Interviewer: The target is a glyoxalase family protein from Aneurinibacillus: MITFITSVEVPVSNLDKALSWYTEILQFQVMWRDEQSAFIALPGEGTRLFLVQTNDEKRLEFTNTNTGVVHSVIDFYVENLPAFHAFLKQHGVEVTELQPKAMGFGFRDPDGNFYGAHIDQLSYQYKKNPTISSKV

The starting binder is a nanobody, numbered sequentially along its chain: QVQLQESGGGLVQPGGSLRLSCIASGRTSSILVQGWFRQVPGKERTFVSGIRSFRGGPYYVNSVKGRFTISRDRAKNTVYLQMNSLKPEDTAVYYCAALLVDENPTYWGQGTQVTVSS

Co-folded model of the target and the binder:
Amino acid sequence: MITFITSVEVPVSNLDKALSWYTEILQFQVMWRDEQSAFIALPGEGTRLFLVQTNDEKRLEFTNTNTGVVHSVIDFYVENLPAFHAFLKQHGVEVTELQPKAMGFGFRDPDGNFYGAHIDQLSYQYKKNPTISSKV
Amino acid sequence: QVQLQESGGGLVQPGGSLRLSCIASGRTSSILVQGWFRQVPGKERTFVSGIRSFRGGPYYVNSVKGRFTISRDRAKNTVYLQMNSLKPEDTAVYYCAALLVDENPTYWGQGTQVTVSS
């Protein structure tokens, strides 16, 4: 029986450059690094990424053929979506447009792997009204 | 959680051999990767050799290929690093390390000094 996802593998063309980008831009920590691969993780609980250096050109994305929209394979929860979007743009990261009512956007790492960033409506509601009591 | 205990370091002449041991205890069946890193004063720890439960057998940093051999005794929960043809540039503190399948933090041993000098 499957109990959890151990890691998600992410192809990169140059491991040193990828590690610099993931640690500096996305704030990942390096948990294990060998010659051609690395485990990286964010603080706290969550699935690790396993970066694998490869000459293969395939990258993480797919097209939803029902809509024609390119989808990310891995999605991140982000506490402040507009601030994260602005930060990525400031650092030259390829991002999709952030619409006024959007609850997410997409961005790419230097190799072209496509990620989603999003917030849920429930988390936004609680942060906006921190005095909402948990009283029974 | 897992505890790692290293042994086997010491002083050896160039061309000599040492065998490092790392005994694991605790949640040893949950180990995803285990191996060896080394550290020279003033520098960061760097990968030497590892064993994974996935994607094949042992692997090594290029500078030790053909000289070092990593092996595992599953019955004793022990990983060994056989270091042959030692060179002065192999002088470092050697650390055993492990990742578990269900935890993000890296587990480290205490380190064992290897000194290669005449």

Where do they meet?

Designer: On a face of target strands carrying W32, F39 and R48, bordered by loops. The binder's CDR loops and some framework residues cover it. All structures and outcomes here are computed, with no experiment behind them. Each step is compared with the template, the best design so far.

Interviewer: True or false: R52G+E103F weakens binding.

Designer: True, it is predicted to be far weaker. In CDR2, R52 forms a salt bridge with target D34, while in CDR3, E103 makes a backbone hydrogen bond to target R48. Glycine cannot supply that bridge, but the variant has no reliable pose to show what happens.

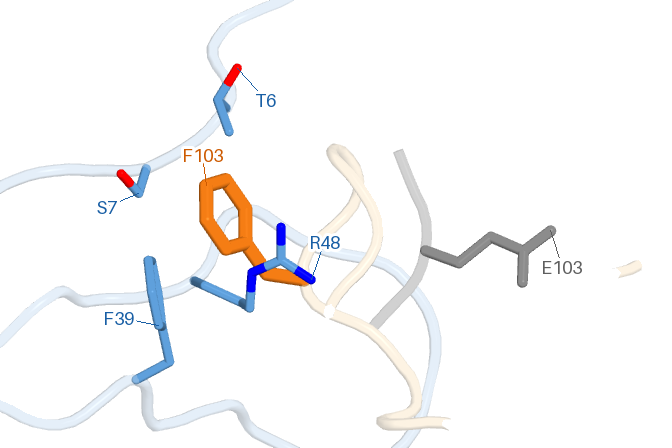
E103F overlaid on the template's pose near target F39 and R48, with the old side chain gray, the new one orange and target residues blue. Dashes in these pictures mark polar contacts in a single prediction; the discussion ignores those that don't recur across predictions.

Interviewer: If built, would N104L+T106K beat the template?

Designer: Probably not; it is predicted to fall far short. These CDR3 residues hydrogen-bond to target backbone, N104 at G44 and G46, T106 at M31. Leucine's side chain cannot hydrogen-bond, which may matter, though the new pose is uncertain.

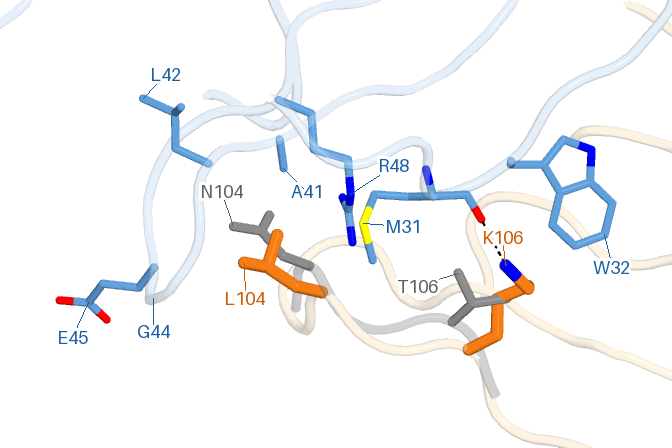
N104L+T106K near target M31, A41 and G44.

Interviewer: Does R55Y+N104P make it stickier?

Designer: No, less sticky in the prediction. Tyrosine lacks the charge that pairs CDR2's R55 with target E9, and proline lacks N104's hydrogen-bond donors. Without a dependable pose, either could be responsible.

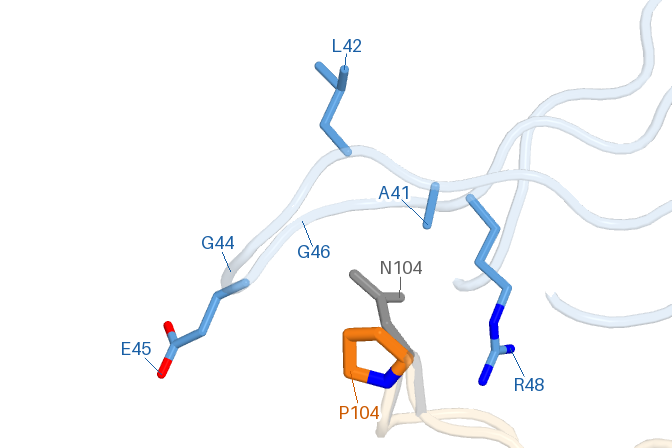
N104P near target A41, G44 and G46.

Interviewer: True or false: R52K+T106L costs some binding.

Designer: True, predicted binding drops, and the placement is unclear. Lysine keeps the charge but may not reproduce R52's bonds to target D34 and S37. Leucine also removes T106's hydroxyl near target M31.

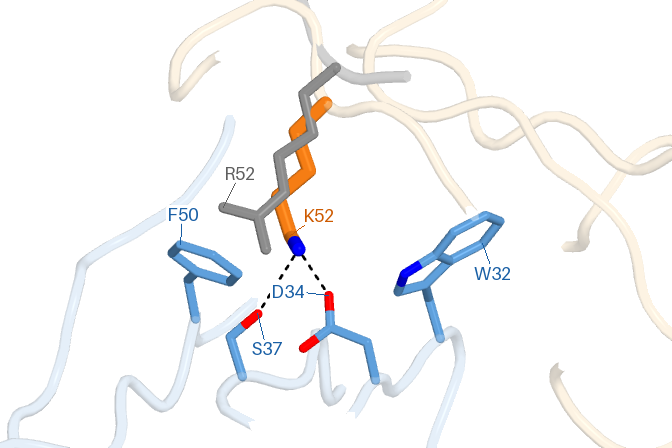
R52K near target D34, S37 and F50.

Interviewer: Is it true that R55G+L99Y binds more weakly?

Designer: Yes, as modelled. The bridge to target E9 disappears. In CDR3, L99 rests on target M31, W32 and F39; tyrosine leaves W32 and hydrogen-bonds to R48. The binder's R52 also loses its bonds to target D34 and S37, so the gains apparently fail to compensate.

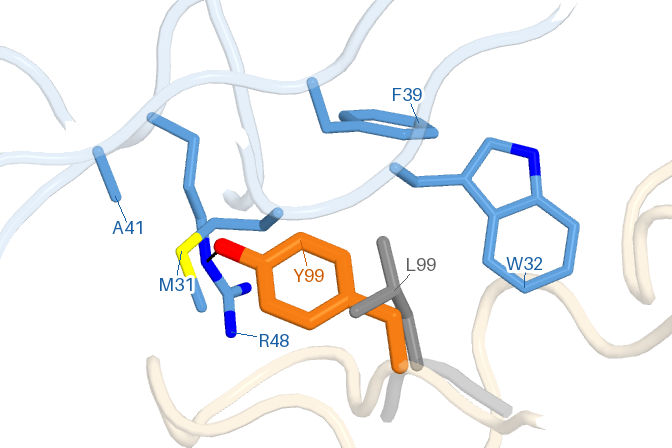
L99Y among target M31, W32, F39 and R48.

Interviewer: Would R55G+D102S outdo the template?

Designer: Probably not; it is expected to bind less well. Glycine again cannot pair with target E9, and serine shortens a CDR3 side chain lying against target F4. No clear pose emerges to separate the effects.

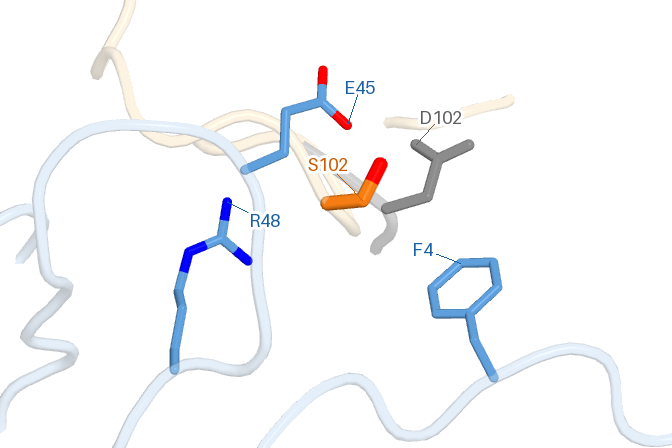
D102S near target F4 and R48.

Interviewer: Is Y59W+E103K stickier?

Designer: No, predicted binding is much poorer, with no settled pose. Y59 in CDR2 has no lasting target contact. E103K puts a positive charge near target R48, so repulsion is one possible cause.

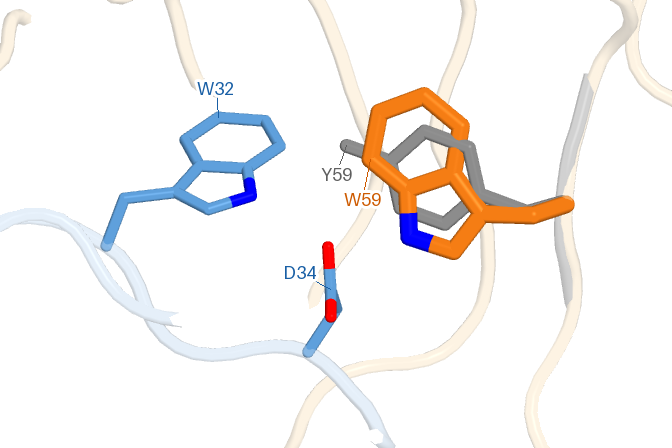
Y59W overlaid on the template's pose near target W32 and D34.

Interviewer: Does F54I+L99M give up any binding?

Designer: Yes, a great deal in the prediction. CDR2's F54 lies against target F39 and F50, and L99 meets F39 too. Both replacements stay hydrophobic, so shape may matter here, though the variant cannot be placed reliably.

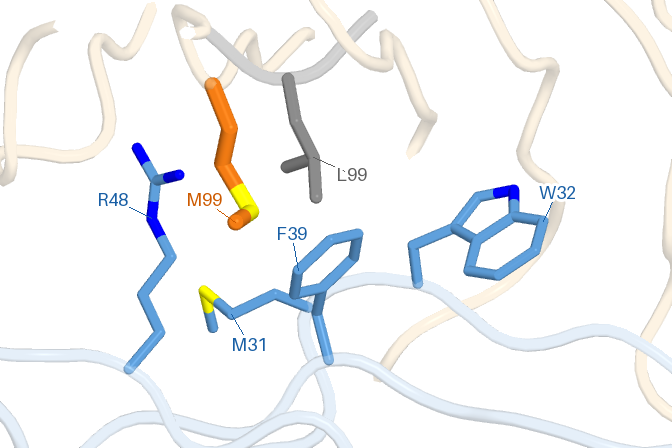
L99M near target M31, W32 and F39.

Interviewer: True or false: Y59K+L99V makes a weaker binder.

Designer: False; predicted binding barely shifts. K59 gains a salt bridge to target D34, while the shorter V99 keeps target M31 and W32 but loses F39. The binder's N104 also lets go of target G46. These changes may cancel, and the template stays.

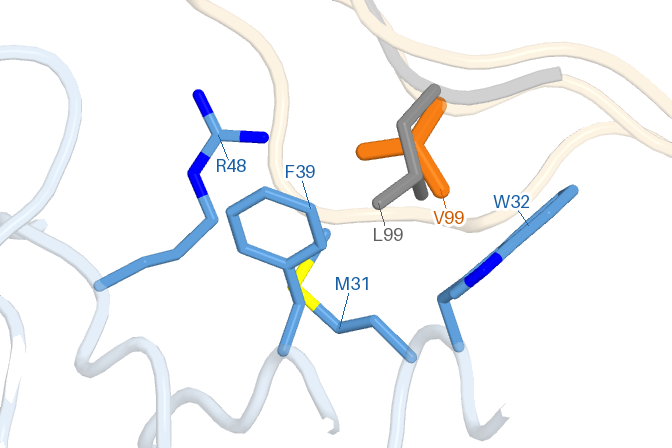
L99V near target M31, W32 and F39.

Interviewer: Suppose Q34L+G35A were made. Would it beat the template?

Designer: Probably not; it is modelled as far weaker. Both CDR1 positions only graze target W32. The variant has no trustworthy pose, and such faint contacts don't explain the loss.

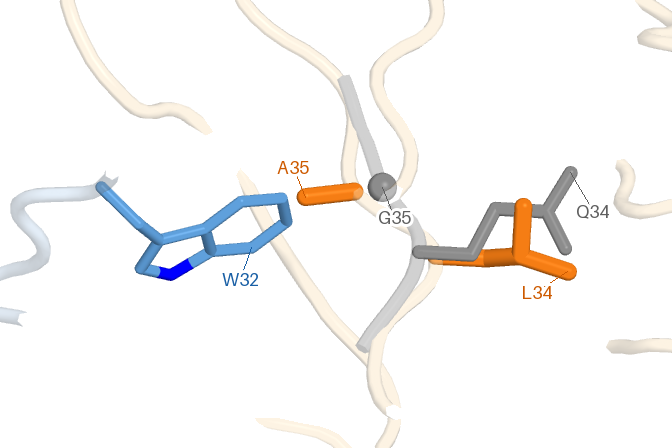
Q34L+G35A overlaid on the template's pose beside target W32.

Interviewer: Does R52Y+N104K make it stickier?

Designer: Yes, stickier by prediction, and it becomes the template. Y52 gives up arginine's salt bridge but lies against target W32 and D34, hydrogen-bonding to both. K104 keeps asparagine's contacts and adds a bond to target L42's backbone, plausibly because its long amine-tipped chain suits the loop's carbonyls. The binder's L99 loses target M31. Neither substitution can take sole credit.

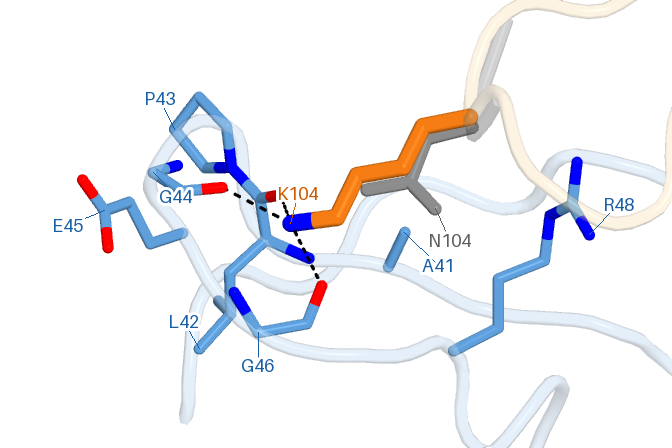
N104K beside target A41, L42, G44 and G46.

Interviewer: True or false: G35R+Y59E sacrifices binding.

Designer: True, the predicted loss is large. Arginine may crowd the space by target W32, where glycine hardly touches. Y59 has no stable contact, but glutamate could repel nearby target D34. With the pose unresolved, both are guesses.

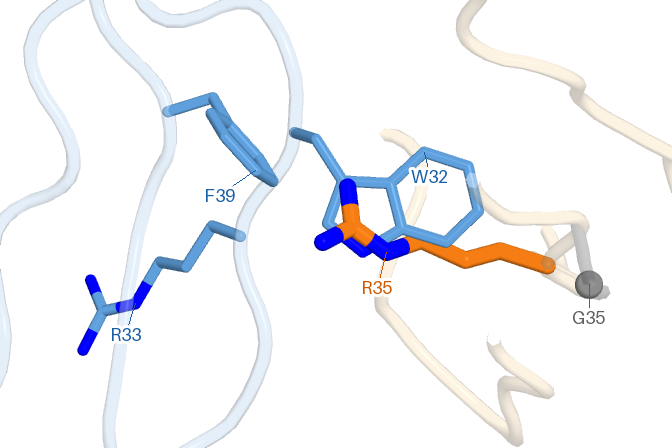
G35R overlaid on the template's pose near target W32, R33 and F39.

Interviewer: Does Q34Y+D102M weaken it?

Designer: Yes, greatly, in the prediction. Q34 only brushes target W32, and D102 rests on target F4. Larger side chains might fit poorly, but there is no firm pose to check.

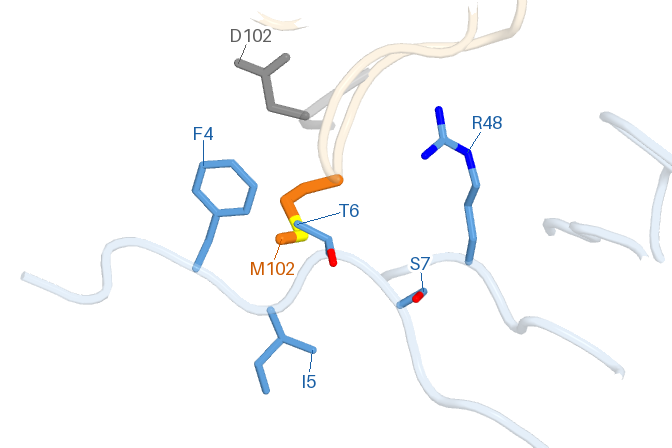
D102M overlaid on the template's pose near target F4 and R48.

Interviewer: Would K104R+P105K come out ahead?

Designer: Probably not; predicted binding falls far behind. R104 keeps lysine's contacts and adds target E45, while K105 loses proline's light touch on target M31. Across the interface, the binder's Y52 loses its bonds to target W32 and D34, which may outweigh the gains.

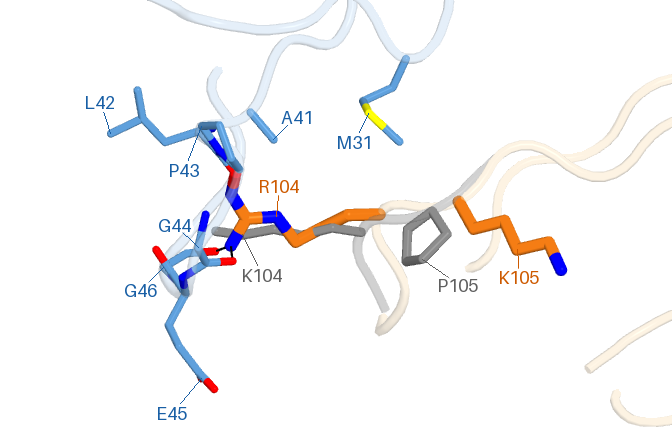
K104R+P105K near target M31, G44, E45 and G46.

Interviewer: Is G35M+A98R any stickier?

Designer: No, it is computed to be much less sticky. G35 and CDR3's A98 are tiny residues skimming target W32. Long replacements may not fit together there, though no convincing pose confirms it.

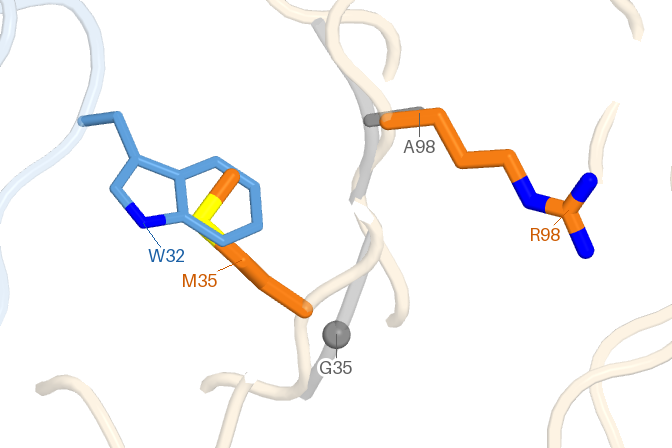
G35M+A98R overlaid on the template's pose beside target W32.

Interviewer: True or false: Y52Q+D102S costs binding.

Designer: True, and heavily so in the prediction. S102 still meets target F4, but Q52 hardly reaches target D34 and abandons W32. That suggests the tyrosine matters, although the pair doesn't isolate it.

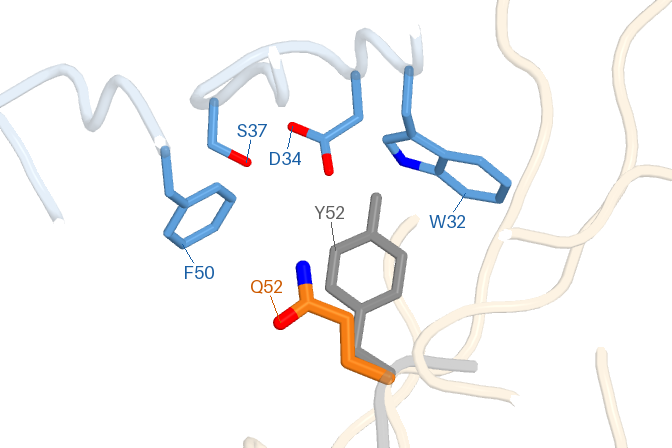
Y52Q near target W32 and D34.

Interviewer: Does A98L+P105A make a weaker binder?

Designer: No, it is predicted to bind more strongly and becomes the template. Like their predecessors, L98 just grazes target W32 and A105 target M31, so direct contacts explain little. The binder's L99 leaves target R48 and regains M31, perhaps because CDR3 settles differently.

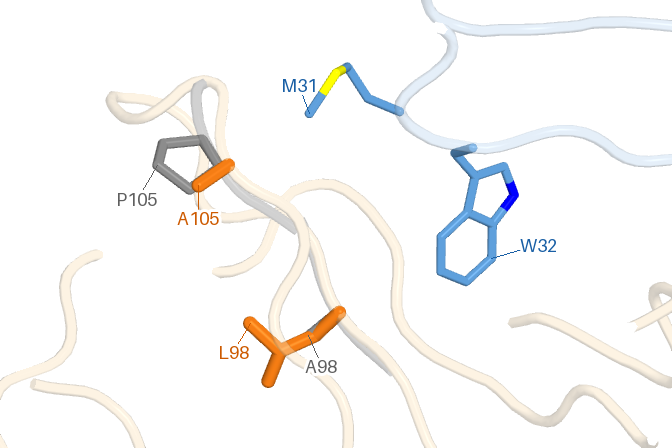
A98L+P105A near target M31 and W32.

Interviewer: If built, would F54Y+V101E beat the template?

Designer: Probably not; it is expected to be far weaker. Y54 loses phenylalanine's contact with target F39 and F50. In CDR3, E101 trades valine's packing on target F4 for a backbone bond to target R48. Added polarity may suit neither hydrophobic patch.

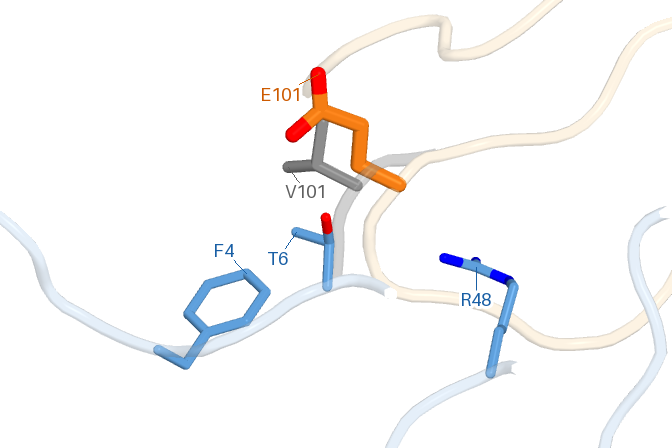
V101E near target F4, T6 and R48.

Interviewer: Which design is best overall?

Designer: The one carrying R52Y+A98L+N104K+P105A. Its predicted binding is far better than the start's, with moderate confidence in the interface: QVQLQESGGGLVQPGGSLRLSCIASGRTSSILVQGWFRQVPGKERTFVSGIYSFRGGPYYVNSVKGRFTISRDRAKNTVYLQMNSLKPEDTAVYYCALLLVDEKATYWGQGTQVTVSS

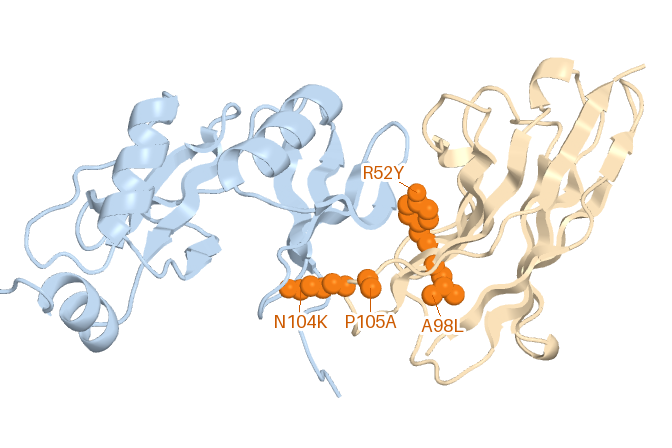
The whole final complex, with the target pale blue, the binder pale orange and side chains differing from the start as orange spheres.

Interviewer: So what does this target want from a binder?

Designer: The predictions favor hydrophobic cover for its aromatic residues: binder V33, F37 and F47 on target W32, binder F54 on target F39 and F50, binder L99 on target M31, W32 and F39, and binder V101 on target F4.

Around that, they favor tyrosine at binder position 52 for target W32 and D34, arginine at 55 for target E9, and lysine at 104 for the backbone of the target's L42 to G46 loop. Binder L100 and E103 hold target R48 through backbone bonds, and binder T106 bonds to target M31's backbone. Leucine at 98 and alanine at 105 are favored together, perhaps for loop shape.

They argue against enlarging the binder's G35, replacing its Q34, R55 or E103, or making positions 54 and 101 more polar. Every substitution comes paired, so these preferences are inferences. Avoid chasing a new contact at the expense of those that hold the rest of the interface.